Researcher: The target is a bacterial CbbQ/NirQ/NorQ/GpvN family protein, or possibly one domain of it: MASELRPPPSSSPAHGCWYREVGDELSCFRAAAAASLPVLLKGPTGCGKSRLVEAMAHELDRPLVTVACNDDTGAADLLGRWLVQGGDTVWQDGPVTRAVRSGAVLYLDEIAEAREDVIVVLHPLADHRRELFLDRHDEHLVAPPEFRLVVSFNPGYRQGAKDLKPSTRQRFVTIGLDYPPATVEQEIVANEAPCDAALARRLVALARKIRALDELALRETVSTRLLVMTARLVIAGLPPRTAGEAGIVGPLTDDDETAAALRELVQLSL

The starting nanobody, numbered sequentially along the chain, is: DVQLQASGGGSVQAGGSLRLSCVASQNISDFLAMGWYRQVPGSQRERVALIHDGKPYYAGSVEGRFTISRDNAKNSIYLQMNNLKPEDSAVYYCRAWYDGSYWGQGTQVTVSS

Structure prediction before any mutation:
Amino acid sequence: MASELRPPPSSSPAHGCWYREVGDELSCFRAAAAASLPVLLKGPTGCGKSRLVEAMAHELDRPLVTVACNDDTGAADLLGRWLVQGGDTVWQDGPVTRAVRSGAVLYLDEIAEAREDVIVVLHPLADHRRELFLDRHDEHLVAPPEFRLVVSFNPGYRQGAKDLKPSTRQRFVTIGLDYPPATVEQEIVANEAPCDAALARRLVALARKIRALDELALRETVSTRLLVMTARLVIAGLPPRTAGEAGIVGPLTDDDETAAALRELVQLSL
Amino acid sequence: DVQLQASGGGSVQAGGSLRLSCVASQNISDFLAMGWYRQVPGSQRERVALIHDGKPYYAGSVEGRFTISRDNAKNSIYLQMNNLKPEDSAVYYCRAWYDGSYWGQGTQVTVSS
């Protein structure tokens, strides 16, 4: 039985930071947090990884530091750098350093996309020593007990997706996520938009068709978040097919042939 | 070591307003986050408001009535509390995250019906 997660109050720490549990991911996260073990969230983009982390940071009563990793993300961006301010040079902490110092929850989204020097920095932080080395600042940090490290990994639907080495993976407790069952996803869309059940059903049906078509070769497939955004556009007065163009076709691809295929699905489903 | 000084508590009738202040001993622009908590005797401290990365967050019980704000020039955060209810009566504490987590001394807020 999936755990219920009530919508948080508006203005809560991640605004809209409620999470609908599908399996045991909350129980696993809570156990890892209690044991001070780092967590790897594994799943497709938009399956709720960020929402899970936001909800858990709120439950732990900790600020959340999020870093979206990409192929330009290097260790200096995360650790810090020297700046010139007011005629002096001063050290400015990067986001990883700020999270470690303060004992925050640190979330590194799409860690496999980051440059290799980031992985080197994370290894001592993720093992039992919980250490961060700021070589450019000649500083050693030991993470406080409240600090939590969370990373995410999208195994991908495409050739050429970066992978994590086994030695890196073995430092983390892995929690697998996937899109929820259709009825649960319909409830999520209807509650978050909000929208009527008929629209939510049609949007989820459309998403499932898109996710099932491997030949589309999308870099990222349609997420529940895009369905909520599309429903909000309909509520704002757009015809459903126009909302589908703006909320689903446009965000998923710039390729003319792929866009045409997606547009046909939108027209059949909405 | 960070020191936080909270002030601005007092007694007010229901429907009234108070503004709490919290002054830090160091430059708050370096802090990761700051917030306000409250505690009724016999209960755990409850987070009321948080300001993180320039964005405010509120507990549902105070939404629309309380506003947290930050003034880096004065090394201060504030909590503007409007339309106060007897249930808001508590000791209010400010908190900061920097190279650890630090708490201010409490300031009493009492709301009479």

Modeller: All structures and binding outcomes here are computed predictions, not measurements.

Researcher: Does the nanobody's F31K+D99N variant lose affinity for the target?

Modeller: No, predicted affinity is about the same, but the pose is different. Originally, F31 in CDR1 grazes target R98, and D99 in CDR3 grazes target R101. Now K31 forms a salt bridge with target E21 and a hydrogen bond to S27, while N99 makes a backbone hydrogen bond to target D24 and rests against C28 and I175. These new partners bring no clear advantage, so the starting design remains the reference.

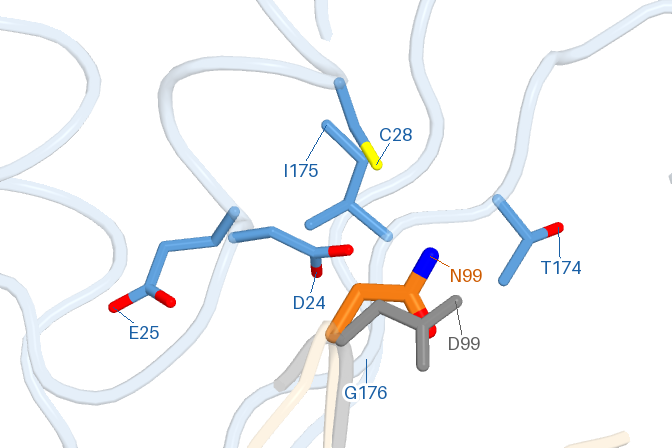
D99N near target D24, C28 and I175, with the old binder laid onto the new pose, the old side chain gray, the new one orange and target residues blue. Here and below, any dashes link polar atoms that lie close in one sampled model; a bond that most other predictions lack is treated as absent in the text.

Researcher: So if I introduce P56D+Y98D, does binding go down?

Modeller: Yes, predicted binding drops sharply, and no reliable pose emerges. In the reference, CDR2's P56 has no consistent contact, and CDR3's Y98 brushes the target's helical R98, R101 and S102. An aspartate might seem suited to those arginines, but losing an aromatic ring and a rigid proline may cost more. I can't separate the two effects.

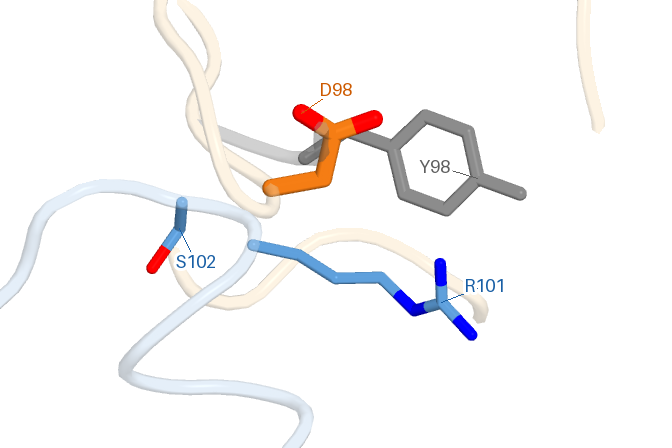
Y98D beside target R101 and S102, with the variant laid onto the earlier design's pose.

Researcher: With F31E+H52W, is binding to the target tightened or loosened?

Modeller: Greatly loosened, by the look of the prediction, which offers no trustworthy pose. F31 only grazes target R98, but H52 in CDR2 hydrogen-bonds to the backbone of L64, on a target strand. Tryptophan may be too bulky to preserve that bond, though the new charge at binder position 31 could also contribute.

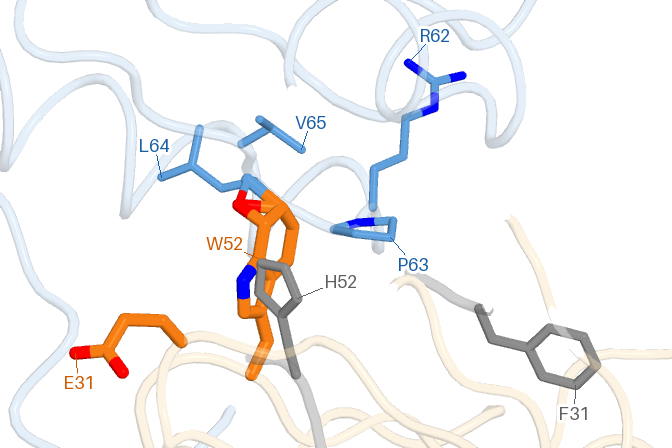
H52W and F31E with target R62, P63, L64 and V65.

Researcher: Does the I28V+P56I variant lose affinity?

Modeller: No, it gains predicted affinity and becomes the reference. Neither position, in CDR1 and CDR2 respectively, keeps a steady target contact before or after. The pose shifts, however, and the binder's framework R47 gains a hydrogen bond to the backbone of target H58. I infer an indirect effect, perhaps through loop shape.

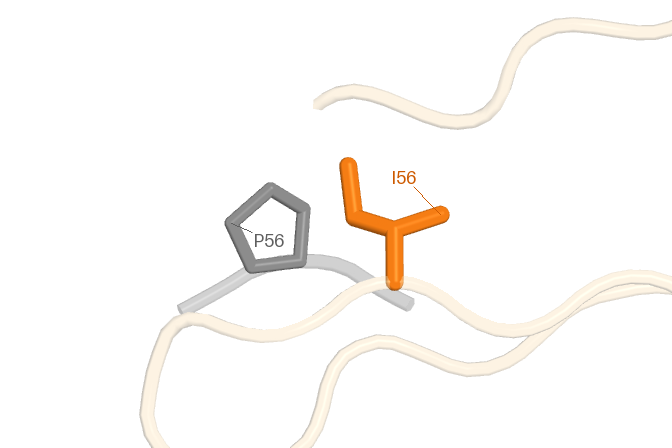
P56I, with no target residue close enough to be drawn.

Researcher: If I add L32Y+H52A, does binding go down?

Modeller: Yes, it is predicted to fall steeply, with no dependable pose. In the reference, CDR1's L32 lies against target P63 and V65, while H52 touches P63 and L64 and bonds to the L64 backbone. Tyrosine may crowd this hydrophobic patch, and alanine has no polar side chain to offer. Either could be responsible, and we keep neither.

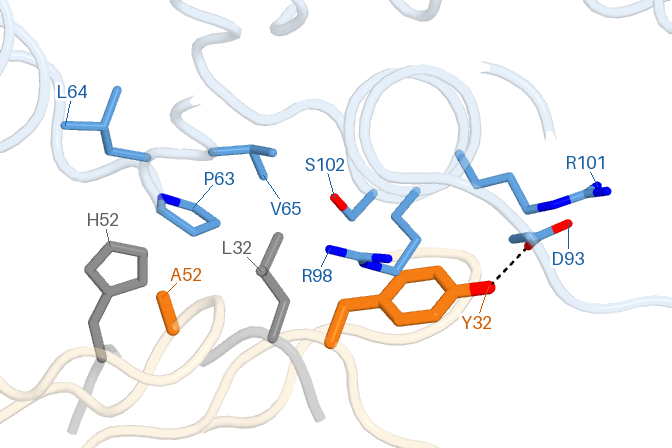
L32Y and H52A with target P63, L64, V65 and R98.

Researcher: With L32E+D99S, is binding tightened or loosened?

Modeller: Much looser in the prediction, and the binder's placement is uncertain. Glutamate puts a charge where L32 covers the nonpolar target P63 and V65, which is plausibly costly. Serine also replaces D99, which in this reference leans on target R101, so the leucine's loss isn't isolated.

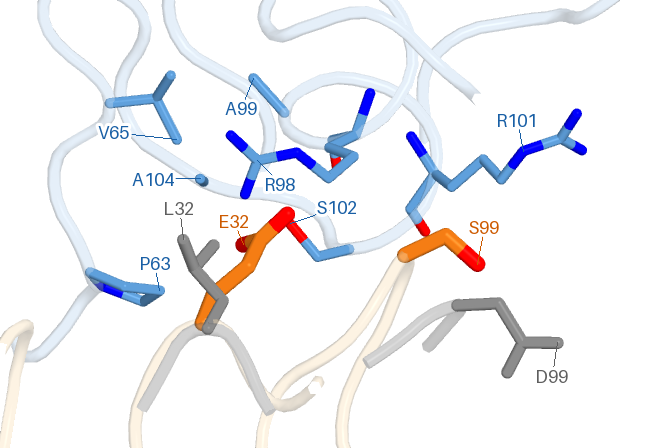
L32E and D99S near target P63, V65 and R101, with the variant laid onto the earlier design's pose.

Researcher: Does the A33V+D99L variant lose affinity?

Modeller: Yes, a great deal of predicted affinity is lost, along with any convincing pose. A33 in CDR1 just reaches target P63, and there may be little room for a branched side chain. Leucine also removes D99's negative charge beside target R101. That charge may help in this pose, although the earlier variant carrying D99N held level in a different one.

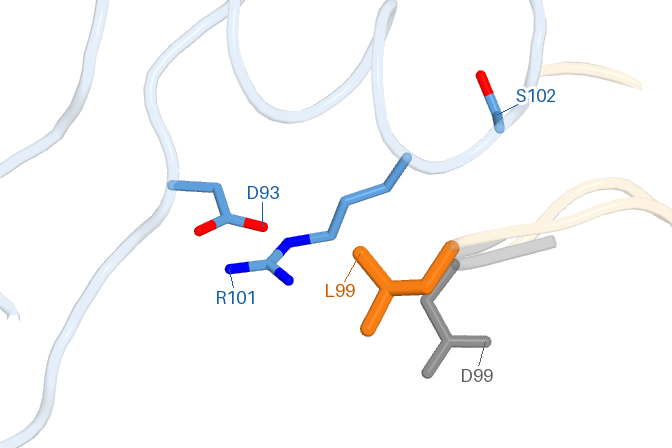
D99L near target D93, R101 and S102, with the variant laid onto the earlier design's pose.

Researcher: So if I introduce H52N+S101P, does binding go down?

Modeller: No, predicted binding goes up, and this is the new reference. N52 retains the hydrogen bond to the target's L64 backbone and the contact with P63, but no longer packs against L64. In CDR3, P101 skims target S102 just as serine did. The pose shifts, and binder R47 loses its bond to the target's H58 backbone. The contacts don't explain the gain, though a compact amide may fit well and proline may stiffen the loop.

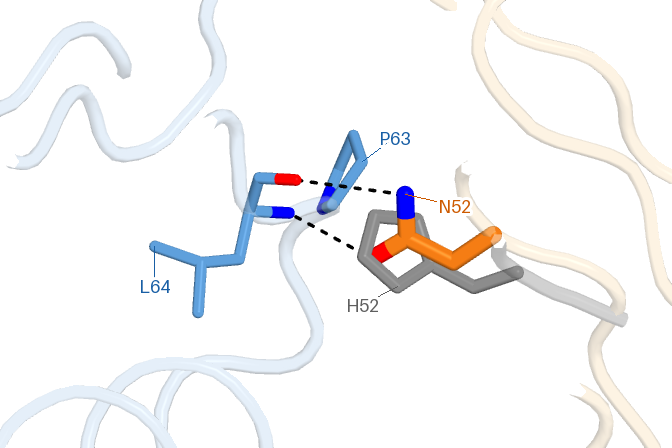
H52N beside target P63 and L64.

Researcher: With R95K+W97F, is binding tightened or loosened?

Modeller: Loosened, according to the prediction, although both CDR3 positions keep their partners in a target loop. K95 still forms a salt bridge with D61, and F97 still sits on P63. Binder R47 and N52 even gain packing on target H58 and L64, respectively. Perhaps arginine's broader hydrogen bonding or tryptophan's larger ring matters, but the contacts don't settle it. The reference stands.

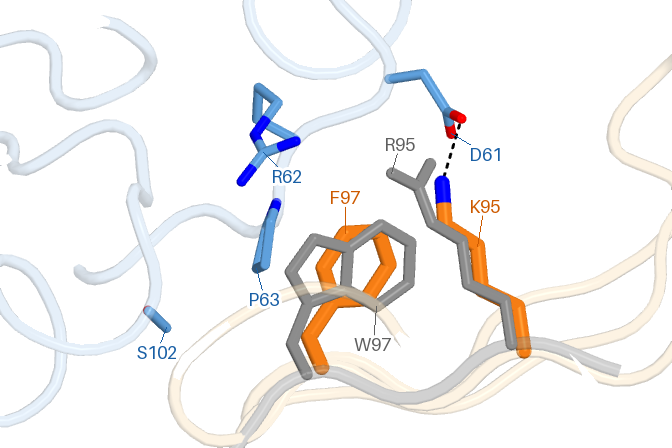
W97F and R95K with target D61, R62, P63 and S102.

Researcher: Does the R95T+G100R variant lose affinity?

Modeller: Yes, the predicted loss is large. Threonine is short and uncharged, and T95 loses the salt bridge to target D61 without finding another partner. In CDR3, R100 only brushes target R101 and S102, as glycine did. I suspect the missing salt bridge, though placing a positive charge near a target arginine may hurt too.

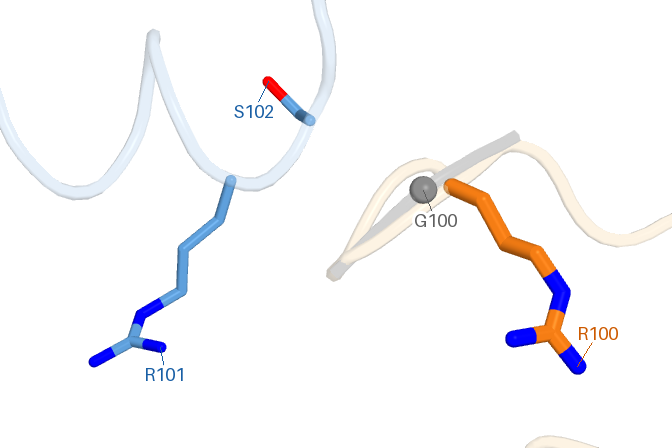
G100R beside target R101 and S102.

Researcher: If I introduce N52Q+K55R+I56L, all in CDR2, does binding go down?

Modeller: Yes, it drops in the prediction, so we drop the replacements. Q52 keeps asparagine's contacts with target P63 and the L64 backbone. R55 turns lysine's glancing contact with the target's helical E54 into a salt bridge, and L56, like isoleucine, has no lasting contact. Binder R47 also packs against target H58 and regains its backbone bond. The contacts don't account for the decline, so an extra salt bridge is no guarantee of improvement.

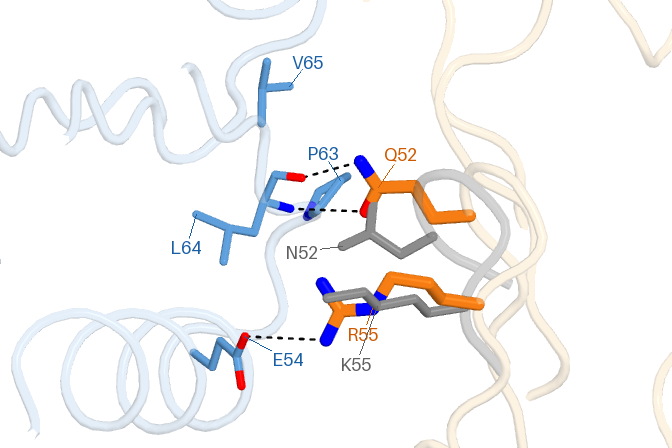
N52Q and K55R with target E54, P63, L64 and V65.

Researcher: With Y58F+W97L, is binding tightened or loosened?

Modeller: Loosened considerably, by the look of the prediction, and no credible pose remains. CDR2's Y58 only grazes target H15, whereas W97 rests on target P63. Aromatic rings stack well against proline, so leucine may be a poor substitute. That fits the decline with the variant carrying W97F, but the lost tyrosine hydroxyl could matter here too.

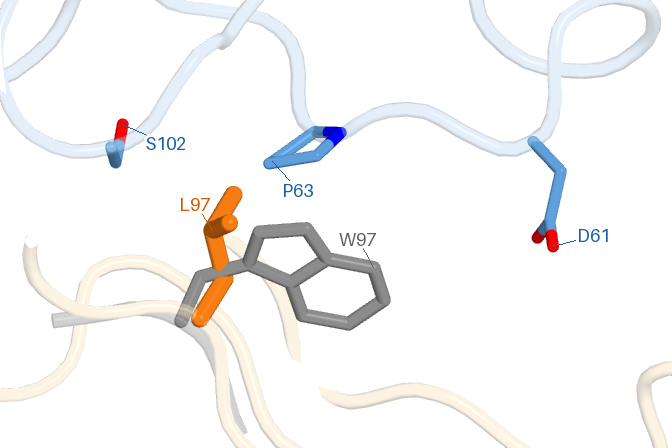
W97L near target D61, P63 and S102, with the variant laid onto the earlier design's pose.

Researcher: Does the S29F+M34V+Y98W variant lose affinity?

Modeller: No, it is predicted to gain affinity, and it becomes the reference. CDR1 positions 29 and 34 have no steady target contact either way. W98 skims only target S102, where tyrosine also reached R101. As the pose shifts, binder L32 gains packing on target R98, and binder R47 packs against target H58 and bonds to its backbone. The trio may seat the existing interface better, but no one replacement earns the credit.

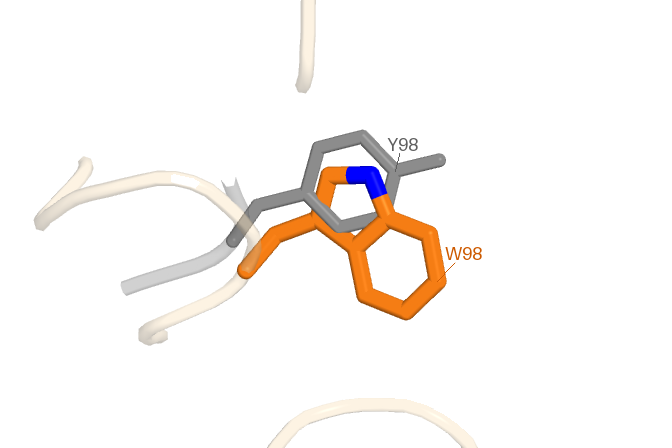
Y98W, with no target residue close enough to be drawn.

Researcher: So if I introduce D53Q+Y57I, does binding go down?

Modeller: Yes, predicted binding falls, and the reference stays. In CDR2, D53 packs against target L64 and hydrogen-bonds to T66, while Q53 only packs against V65. Y57 lies against target C17 and H58, and I57 holds neither. The pose shifts, costing binder R47 its packing and backbone bond with target H58, and binder N52 a bond to the target's R62 backbone. The short acid and the aromatic ring probably help hold CDR2 in place.

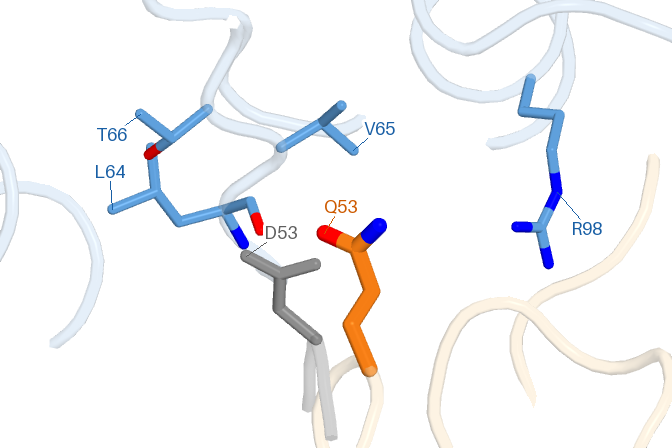
D53Q near target L64, V65, T66 and R98, with the old binder laid onto the new pose.

Researcher: Which design comes out best overall?

Modeller: The one carrying I28V+S29F+M34V+H52N+P56I+Y98W+S101P, which has a confidently modelled interface and is predicted to bind far better than the start: DVQLQASGGGSVQAGGSLRLSCVASQNVFDFLAVGWYRQVPGSQRERVALINDGKIYYAGSVEGRFTISRDNAKNSIYLQMNNLKPEDSAVYYCRAWWDGPYWGQGTQVTVSS

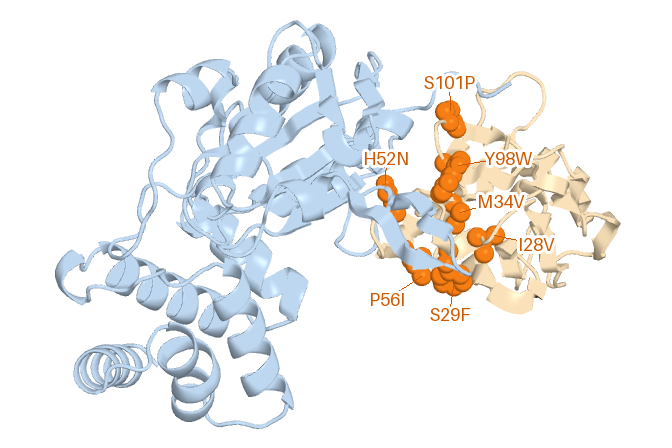
The final complex, with the target pale blue, the binder pale orange and side chains that differ from the start as orange spheres.

Researcher: What does this target want from a binder?

Modeller: The predictions favor a binder centered on the target's loop and strand from D61 to T66. Target D61 takes salt bridges from binder R47 and R95 and a hydrogen bond from framework Y37. Target P63 suits nonpolar cover from binder L32, a small A33 and a broad aromatic W97. The target's R62 and L64 backbone suits a compact polar side chain like binder N52, and target T66 a short hydrogen-bonding one like D53. Around that core, binder Y57 and R47 hold target H58, and binder K55 pairs with target E54.

The predictions disfavor charge or extra bulk at binder position 32, very large or very small side chains at 52, and smaller replacements at 57, 95 and 97. Improvements come mostly with changes at the margins that leave the core contacts intact. Since every step combines replacements, these preferences for individual positions remain inferences.